# A nanobody against a YlxR family protein from Rothia

The starting design is a 123-residue nanobody that meets its target, a YlxR family protein from Rothia, through its framework and its CDR2 and CDR3 loops.

Target (possibly one domain of the protein): MRTCVGCRATEPAQVLTRVALQTVEGSTPAAVFDEQRTLGGRGAWIHPGKDCLDKALKKGAFNRAFRTRVTTDQLVIKT

Starting design: EVQLLESGGGEVQPGGSLRLSCAASGFTVSDYLMSWYRQAPGKQREWVSTIFFDGRTVYAESVKGRFTISRDNAKNTLYLQMSSLRAEDTAVYYCARSPSPPGYSGRPPRRVWGQGTLVTVKP

Structure prediction before any mutation:
Amino acid sequence: MRTCVGCRATEPAQVLTRVALQTVEGSTPAAVFDEQRTLGGRGAWIHPGKDCLDKALKKGAFNRAFRTRVTTDQLVIKT
Amino acid sequence: EVQLLESGGGEVQPGGSLRLSCAASGFTVSDYLMSWYRQAPGKQREWVSTIFFDGRTVYAESVKGRFTISRDNAKNTLYLQMSSLRAEDTAVYYCARSPSPPGYSGRPPRRVWGQGTLVTVKP
């Protein structure tokens, strides 16, 4: 069971999307969707869809989950 | 109001089959993630299966290959087809709707639960 960082509901990990950090030399780490679950390190978990993502972005949930400043511009929902 | 009503539970022999139904009202089932959960006596409620708004399905390892989640959007109804039932499948089965609709503003999202339907697999 994992907790969605947007709405705080506890869900099986299979229902949530993993978000992980991608480090880039000389830059702030980027939070990215890790749908294949291949990235190491600390993960954050979120319901798919815009509602929980928007809540998480508004409240800085990814900075808190990763314990550092992260960029979130790569966290976009495709149409 | 928003409601979920499960039906189709009963007694069955090991190896048998049942189909559970969950009639939804007050919302459209295809707009949410819809799930089945179960709770055996003395145990915590456990997740069984989820169907996504795009129709993808996921299952708990313990039921993979034996259970099939589906929905009928015209009837606004969620189903769980259970096959090859075992004694450990004995539980109260609950239908659940995911917390959030698109475009939420104001109130925090809440998961909606049905009252449950009992499935008993005789040993």

Numbering is sequential along each chain and follows no antibody scheme. The binder's Trp47 rests on target Pro12, Gln14 and Val15, its Thr50 on target Val15, and its Phe52 on target Val15 and Pro48. Binder Arg111 forms a salt bridge with target Glu11.

All structures and shifts in binding here are computed, with no experiment to confirm them. Each round makes swaps in the baseline, the best binder so far.

## The Val15 patch and the Glu11 salt bridge

What do Thr50→Gln and Gly103→Asp do?

Prediction: The pair is expected to hurt. Thr50 sits on target Val15, and Gly103 grazes target Asp51. The variant cannot be placed reliably, so repulsion between the aspartates is only a possibility.

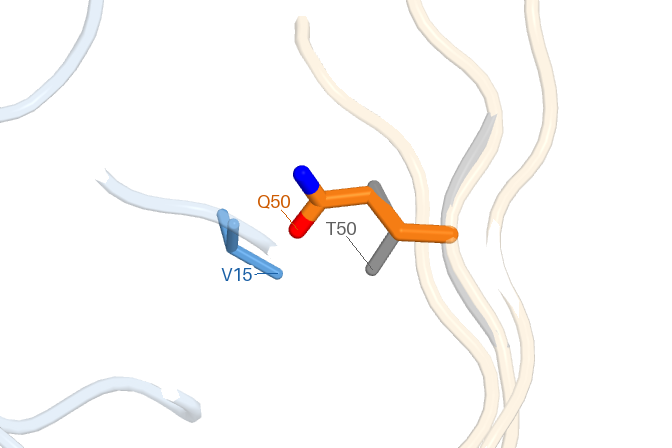
Thr50→Gln overlaid on the earlier pose near target Val15, with the old side chain gray, the new orange and target residues blue. Throughout, dashed lines are the polar contacts of just the one model drawn; the description keeps to bonds found in a majority of the models.

What about Ser100→Asp, Pro102→Leu, Tyr104→Phe and Arg111→Asp?

Prediction: The calculation disfavors them. No clear pose emerges, but an acid at position 111 cannot keep the salt bridge to target Glu11 and may repel it.

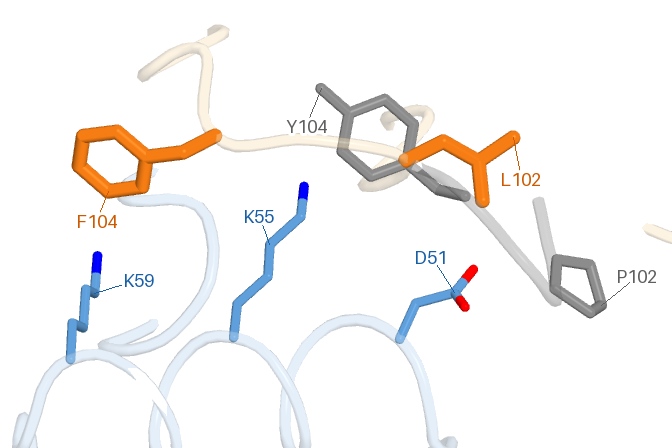
Tyr104→Phe and Pro102→Leu on the earlier pose, with target Asp51, Lys55 and Lys59.

How do Phe52→Val, Pro101→Ile, Tyr104→Arg and Pro109→Ala fare?

Prediction: Expected binding is about the same, and the baseline stays. Valine might retain some of Phe52's hydrophobic contact with target Val15 and Pro48, though its placement is uncertain.

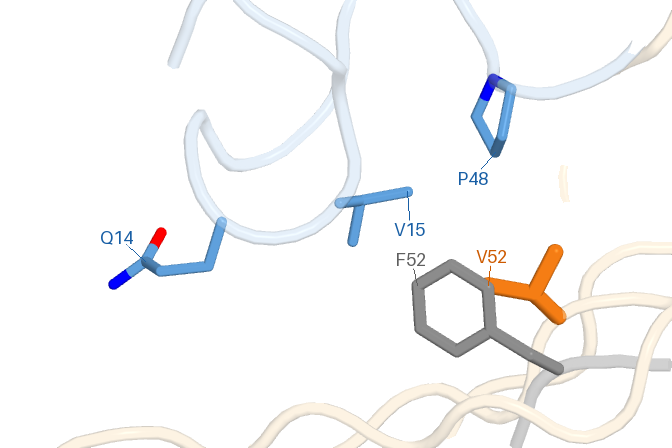
Phe52→Val with target Gln14, Val15 and Pro48.

And Phe52→Ser with Arg111→His?

Prediction: This variant is predicted to bind worse. Its pose is unresolved, but serine offers target Val15 little hydrophobic surface, and mostly neutral histidine is a poorer partner for target Glu11. Either could matter.

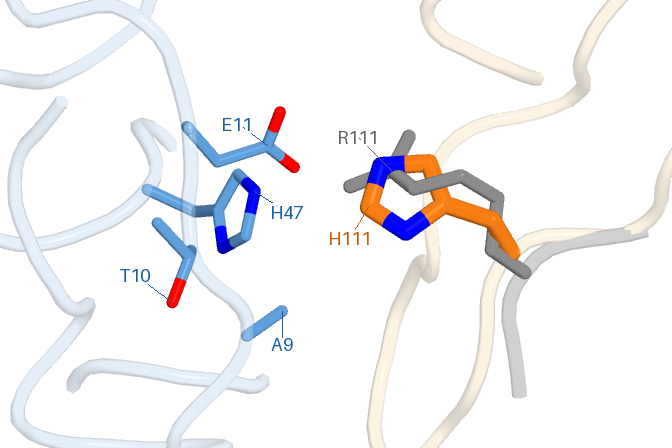
Arg111→His on the earlier pose, with target Ala9, Thr10, Glu11 and His47.

What follows from Thr50→Tyr and Gly103→Arg?

Prediction: The result is a predicted loss. Tyrosine may be too bulky where threonine meets target Val15, but without a dependable pose the arginine is equally suspect.

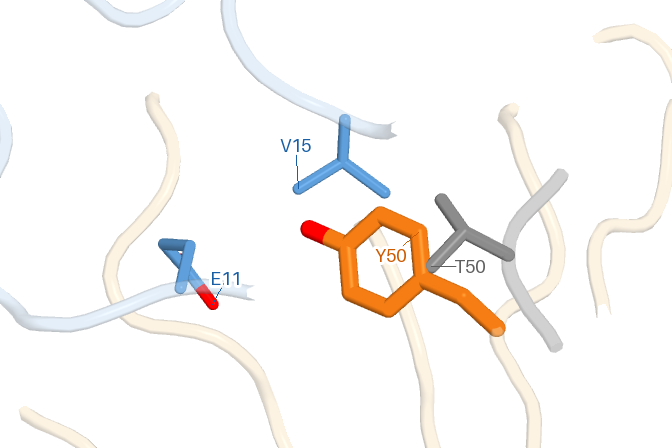
Thr50→Tyr with target Glu11 and Val15.

Do Val58→Ile and Arg111→Gly change anything?

Prediction: The nanobody is less likely to bind, by the model. Val58 only brushes target Gln14, whereas Arg111 pairs with target Glu11. The new geometry is uncertain, but three losing variants now lack this arginine, suggesting that the bridge matters.

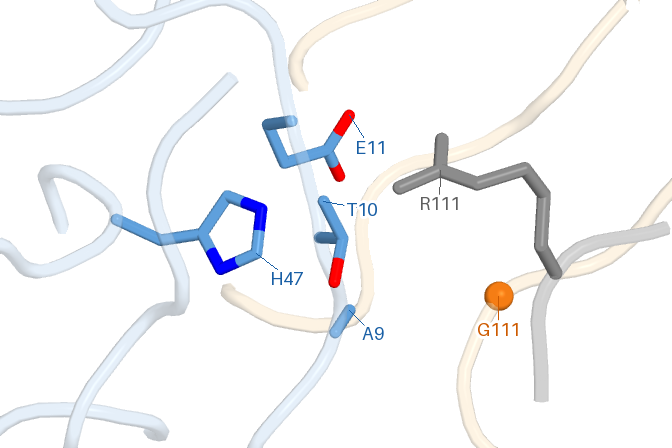
Arg111→Gly with target Ala9, Thr10, Glu11 and His47.

## CDR3 along target Lys50 and Asp51

What happens with Pro101→Asp and Pro102→Lys?

Prediction: This design is predicted to bind better and becomes the baseline. Both prolines skim target Asp51. Lys102 instead makes a backbone-to-backbone hydrogen bond with target Lys50, while binder Leu33, Val58 and Ser100 settle onto target Pro48, Gln14 and His47, respectively. Removing the prolines may let the loop fit better, although Asp101 lands near the like charge of target Asp51.

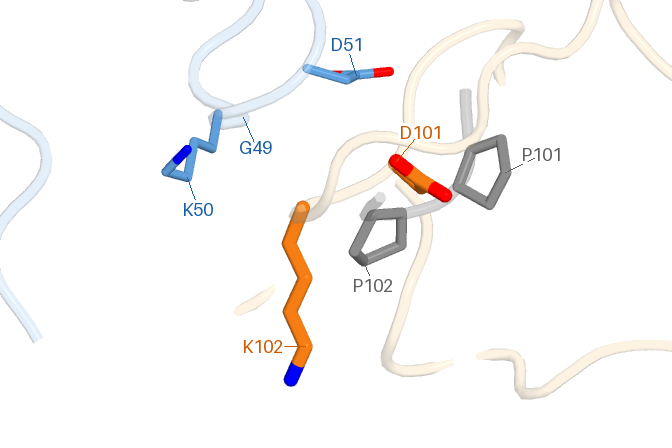
Pro101→Asp and Pro102→Lys with target Gly49, Lys50 and Asp51.

What does Lys102→Tyr do alone?

Prediction: It is expected to hurt badly. Tyrosine could in principle keep the backbone bond to target Lys50, yet no credible pose is found. The side chain seems to matter here, for reasons the contacts do not reveal.

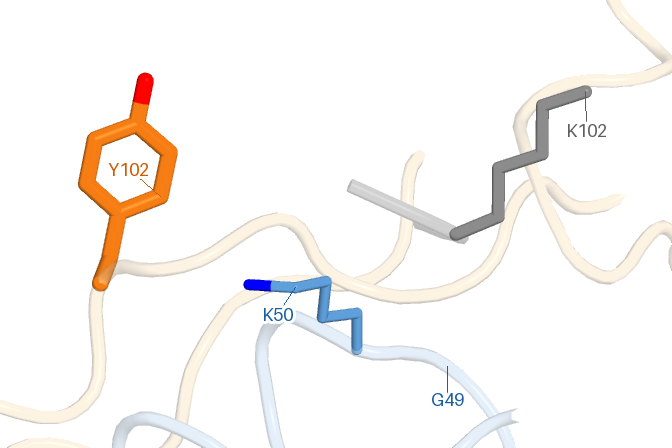
Lys102→Tyr on the earlier pose, with target Gly49 and Lys50.

How about Pro99→His with Lys102→Leu?

Prediction: The pair is disfavored by the calculation. Position 99 trades target Ala9 for target Cys7, His47 and Cys52, and binder Ser100 trades packing on target His47 for a hydrogen bond to target Asp51. Losing the backbone bond to target Lys50, and binder Thr50's contact with target Val15, may outweigh the additions.

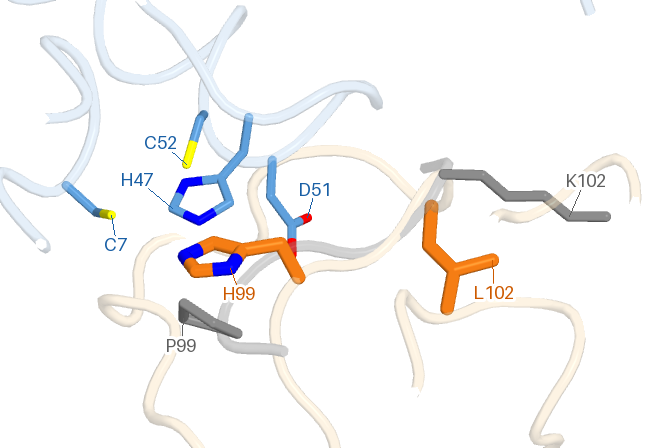
Pro99→His and Lys102→Leu, the old binder overlaid on the new pose, with target Cys7, His47, Asp51 and Cys52.

Where do Phe52→Ser, Ser98→Asn, Ser100→His and Arg107→Ala lead?

Prediction: They bring a large predicted loss. In the baseline, Phe52 covers target Val15 and Pro48, and Ser100 lies against target His47. Disturbing both sites could be costly, though the variant has no trustworthy pose.

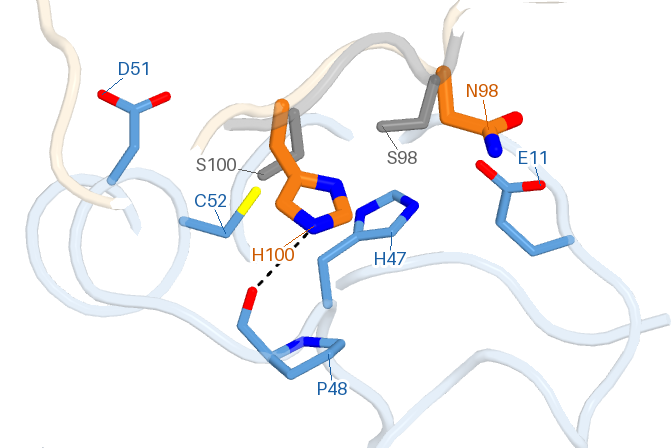
Ser100→His and Ser98→Asn with target Glu11, His47, Pro48, Asp51 and Cys52.

What if Asp101→Pro, Lys102→Tyr, Tyr104→Ser and Pro108→Ile come together?

Prediction: The combination is predicted to bind worse. Proline removes the like charge beside target Asp51, but the bond to target Lys50 disappears, as does binder Ser100's packing on target His47. The other three new residues find no lasting contact.

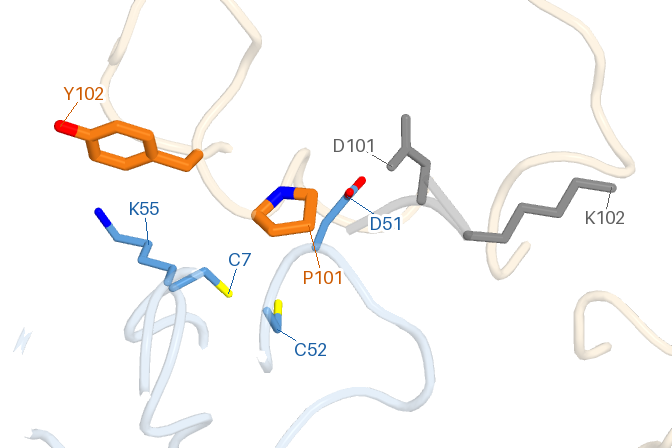
Asp101→Pro and Lys102→Tyr, the old binder overlaid on the new pose, with target Cys7, Asp51, Cys52 and Lys55.

## Around target Cys7

Does Pro109→Glu make a difference?

Prediction: Computed binding is essentially unchanged, so the swap is not kept. Proline has no steady partner, and glutamate only grazes target Lys55, forming no salt bridge. Binder Pro99 gains contact with target Cys7, without evident benefit.

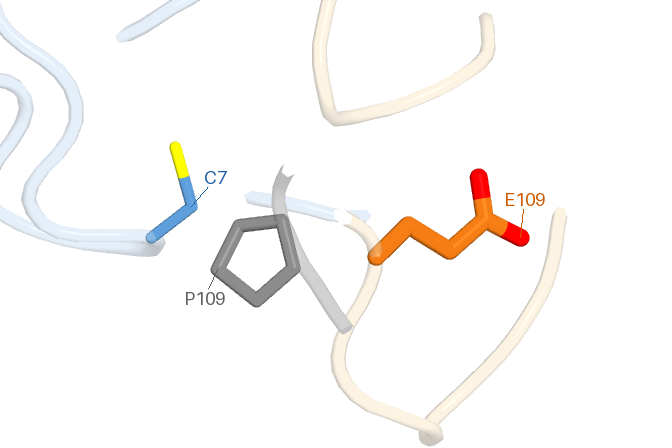
Pro109→Glu with target Cys7.

And Pro109→Tyr?

Prediction: This swap is expected to help and joins the baseline. The ring lies against target Cys7, while binder Pro99 gains target Cys7 and His47. Since Pro99 also reaches that cysteine in the previous round, the ring's packing or the histidine contact is the likelier cause.

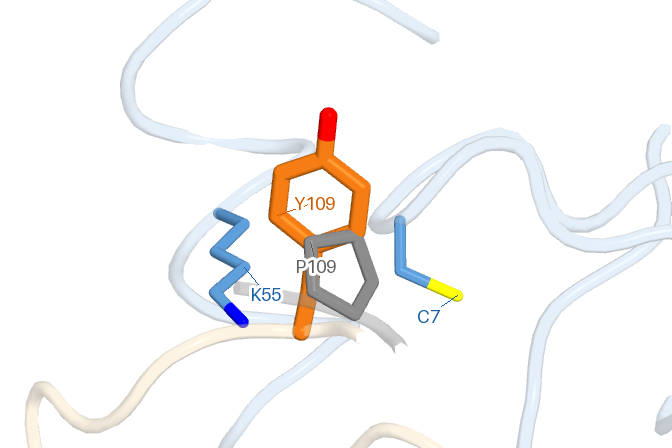
Pro109→Tyr with target Cys7 and Lys55.

What comes of Thr50→Phe with Tyr109→Val?

Prediction: By the model, binding is far less likely. With no reliable pose, two explanations remain open: phenylalanine may crowd target Val15, and valine may fall short of target Cys7.

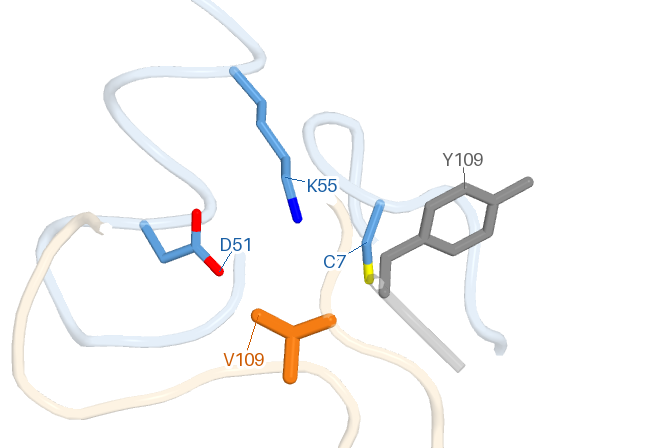
Tyr109→Val on the earlier pose, with target Cys7, Asp51 and Lys55.

## The target's loop and helix from Pro48 to Lys55

How do Asp101→Lys, Gly103→Leu, Tyr104→Ser and Pro108→Ile work out?

Prediction: The calculation favors the set, which is carried forward. Lys101 rests against target Asp51, replacing a like charge with an opposite one. Position 104 exchanges packing on that aspartate for a hydrogen bond to target Asp54, and binder Arg111 adds one to the backbone of target Thr10. Leu103 and Ile108 touch the target only lightly. No single swap can be credited from this round.

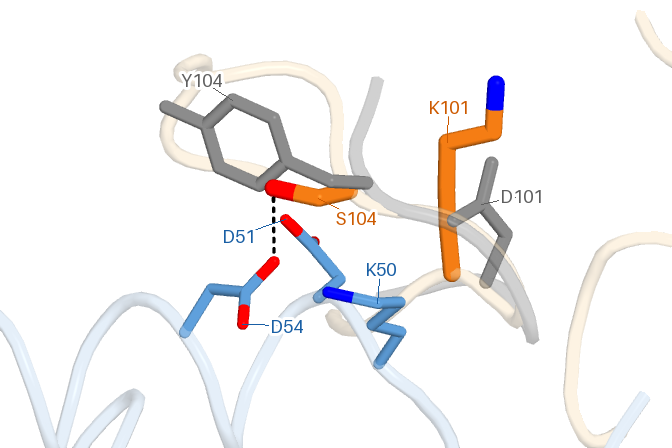
Tyr104→Ser and Asp101→Lys with target Lys50, Asp51 and Asp54.

What does Leu103→Ile change?

Prediction: Modelled binding holds about level, and leucine stays. Both side chains brush target Lys50 and Asp51, so leucine's faint extra contact with target Thr79 appears dispensable.

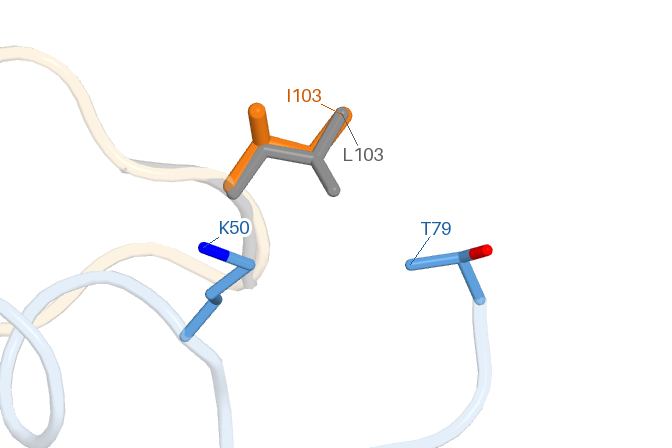
Leu103→Ile with target Lys50 and Thr79.

And Leu103→Gly?

Prediction: The design is predicted to bind far worse. Glycine still grazes the target, but binder Lys101 leaves target Asp51 and binder Lys102 loses its bond to target Lys50. New contacts from binder residues 104 to 106 do not compensate. A bulky residue at 103 may hold the loop in a shape that flexible glycine cannot maintain.

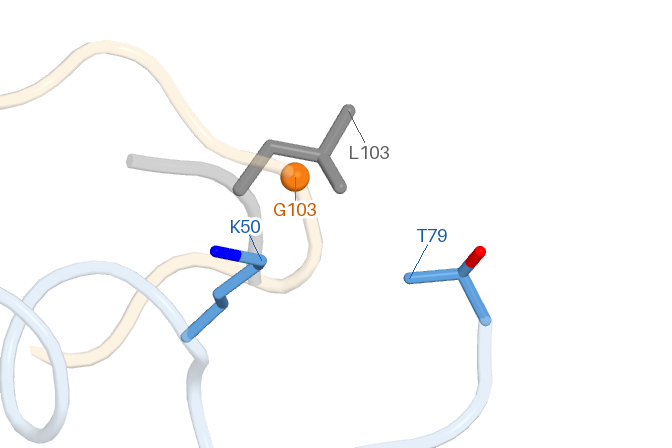
Leu103→Gly with target Lys50 and Thr79.

What of Leu33→Gln, Phe52→Leu, Phe53→Trp and Arg107→Asn?

Prediction: They are strongly disfavored by the calculation. Leu33, Phe52 and Phe53 all press on target Pro48, and Arg107 has a backbone hydrogen bond with target Lys55. Disruption of the hydrophobic cluster is plausible, but the variant's placement is unclear.

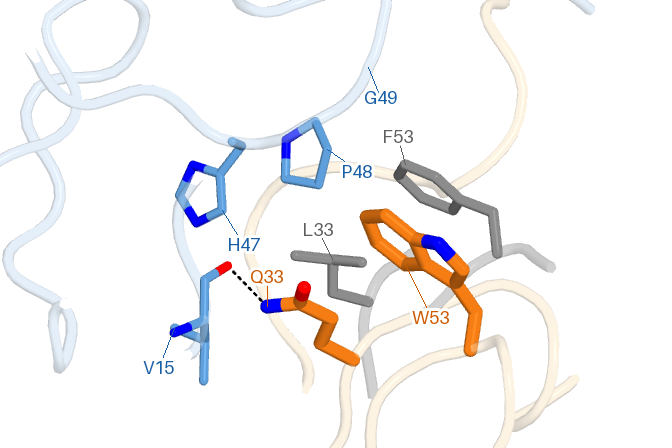
Leu33→Gln and Phe53→Trp with target Val15, His47, Pro48 and Gly49.

## The whole interface

The best design overall carries Pro101→Lys, Pro102→Lys, Gly103→Leu, Tyr104→Ser, Pro108→Ile and Pro109→Tyr. It is predicted to bind far better than the start, with moderate confidence in the modelled interface.

Final design: EVQLLESGGGEVQPGGSLRLSCAASGFTVSDYLMSWYRQAPGKQREWVSTIFFDGRTVYAESVKGRFTISRDNAKNTLYLQMSSLRAEDTAVYYCARSPSKKLSSGRIYRRVWGQGTLVTVKP

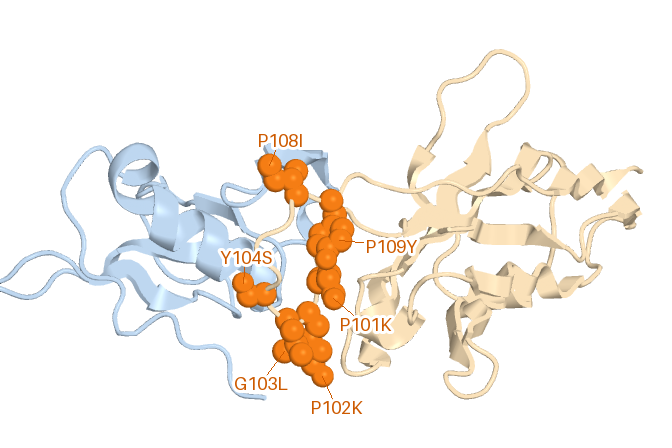
The final complex, with the target pale blue, the binder pale orange and side chains changed from the start as orange spheres.

What does this target want? The predictions favor hydrophobic cover for target Val15 and Pro48, supplied by binder Leu33, Trp47, Phe52 and Phe53 alongside a small Thr50, and they favor binder Arg111 opposite target Glu11. These preferences are inferred from contacts and combined swaps.

In CDR3, single swaps support lysine over tyrosine at 102, leucine or isoleucine at 103, and tyrosine at 109, although its packing on target Cys7 is not among the final design's main contacts. Binder Lys101 against target Asp51 and binder Ser104 bonded to target Asp54 are favored as part of a group.

The predictions argue against glycine at 103 in this loop and, more tentatively, against enlarging position 50, placing serine at 52 or giving up the arginine at 111.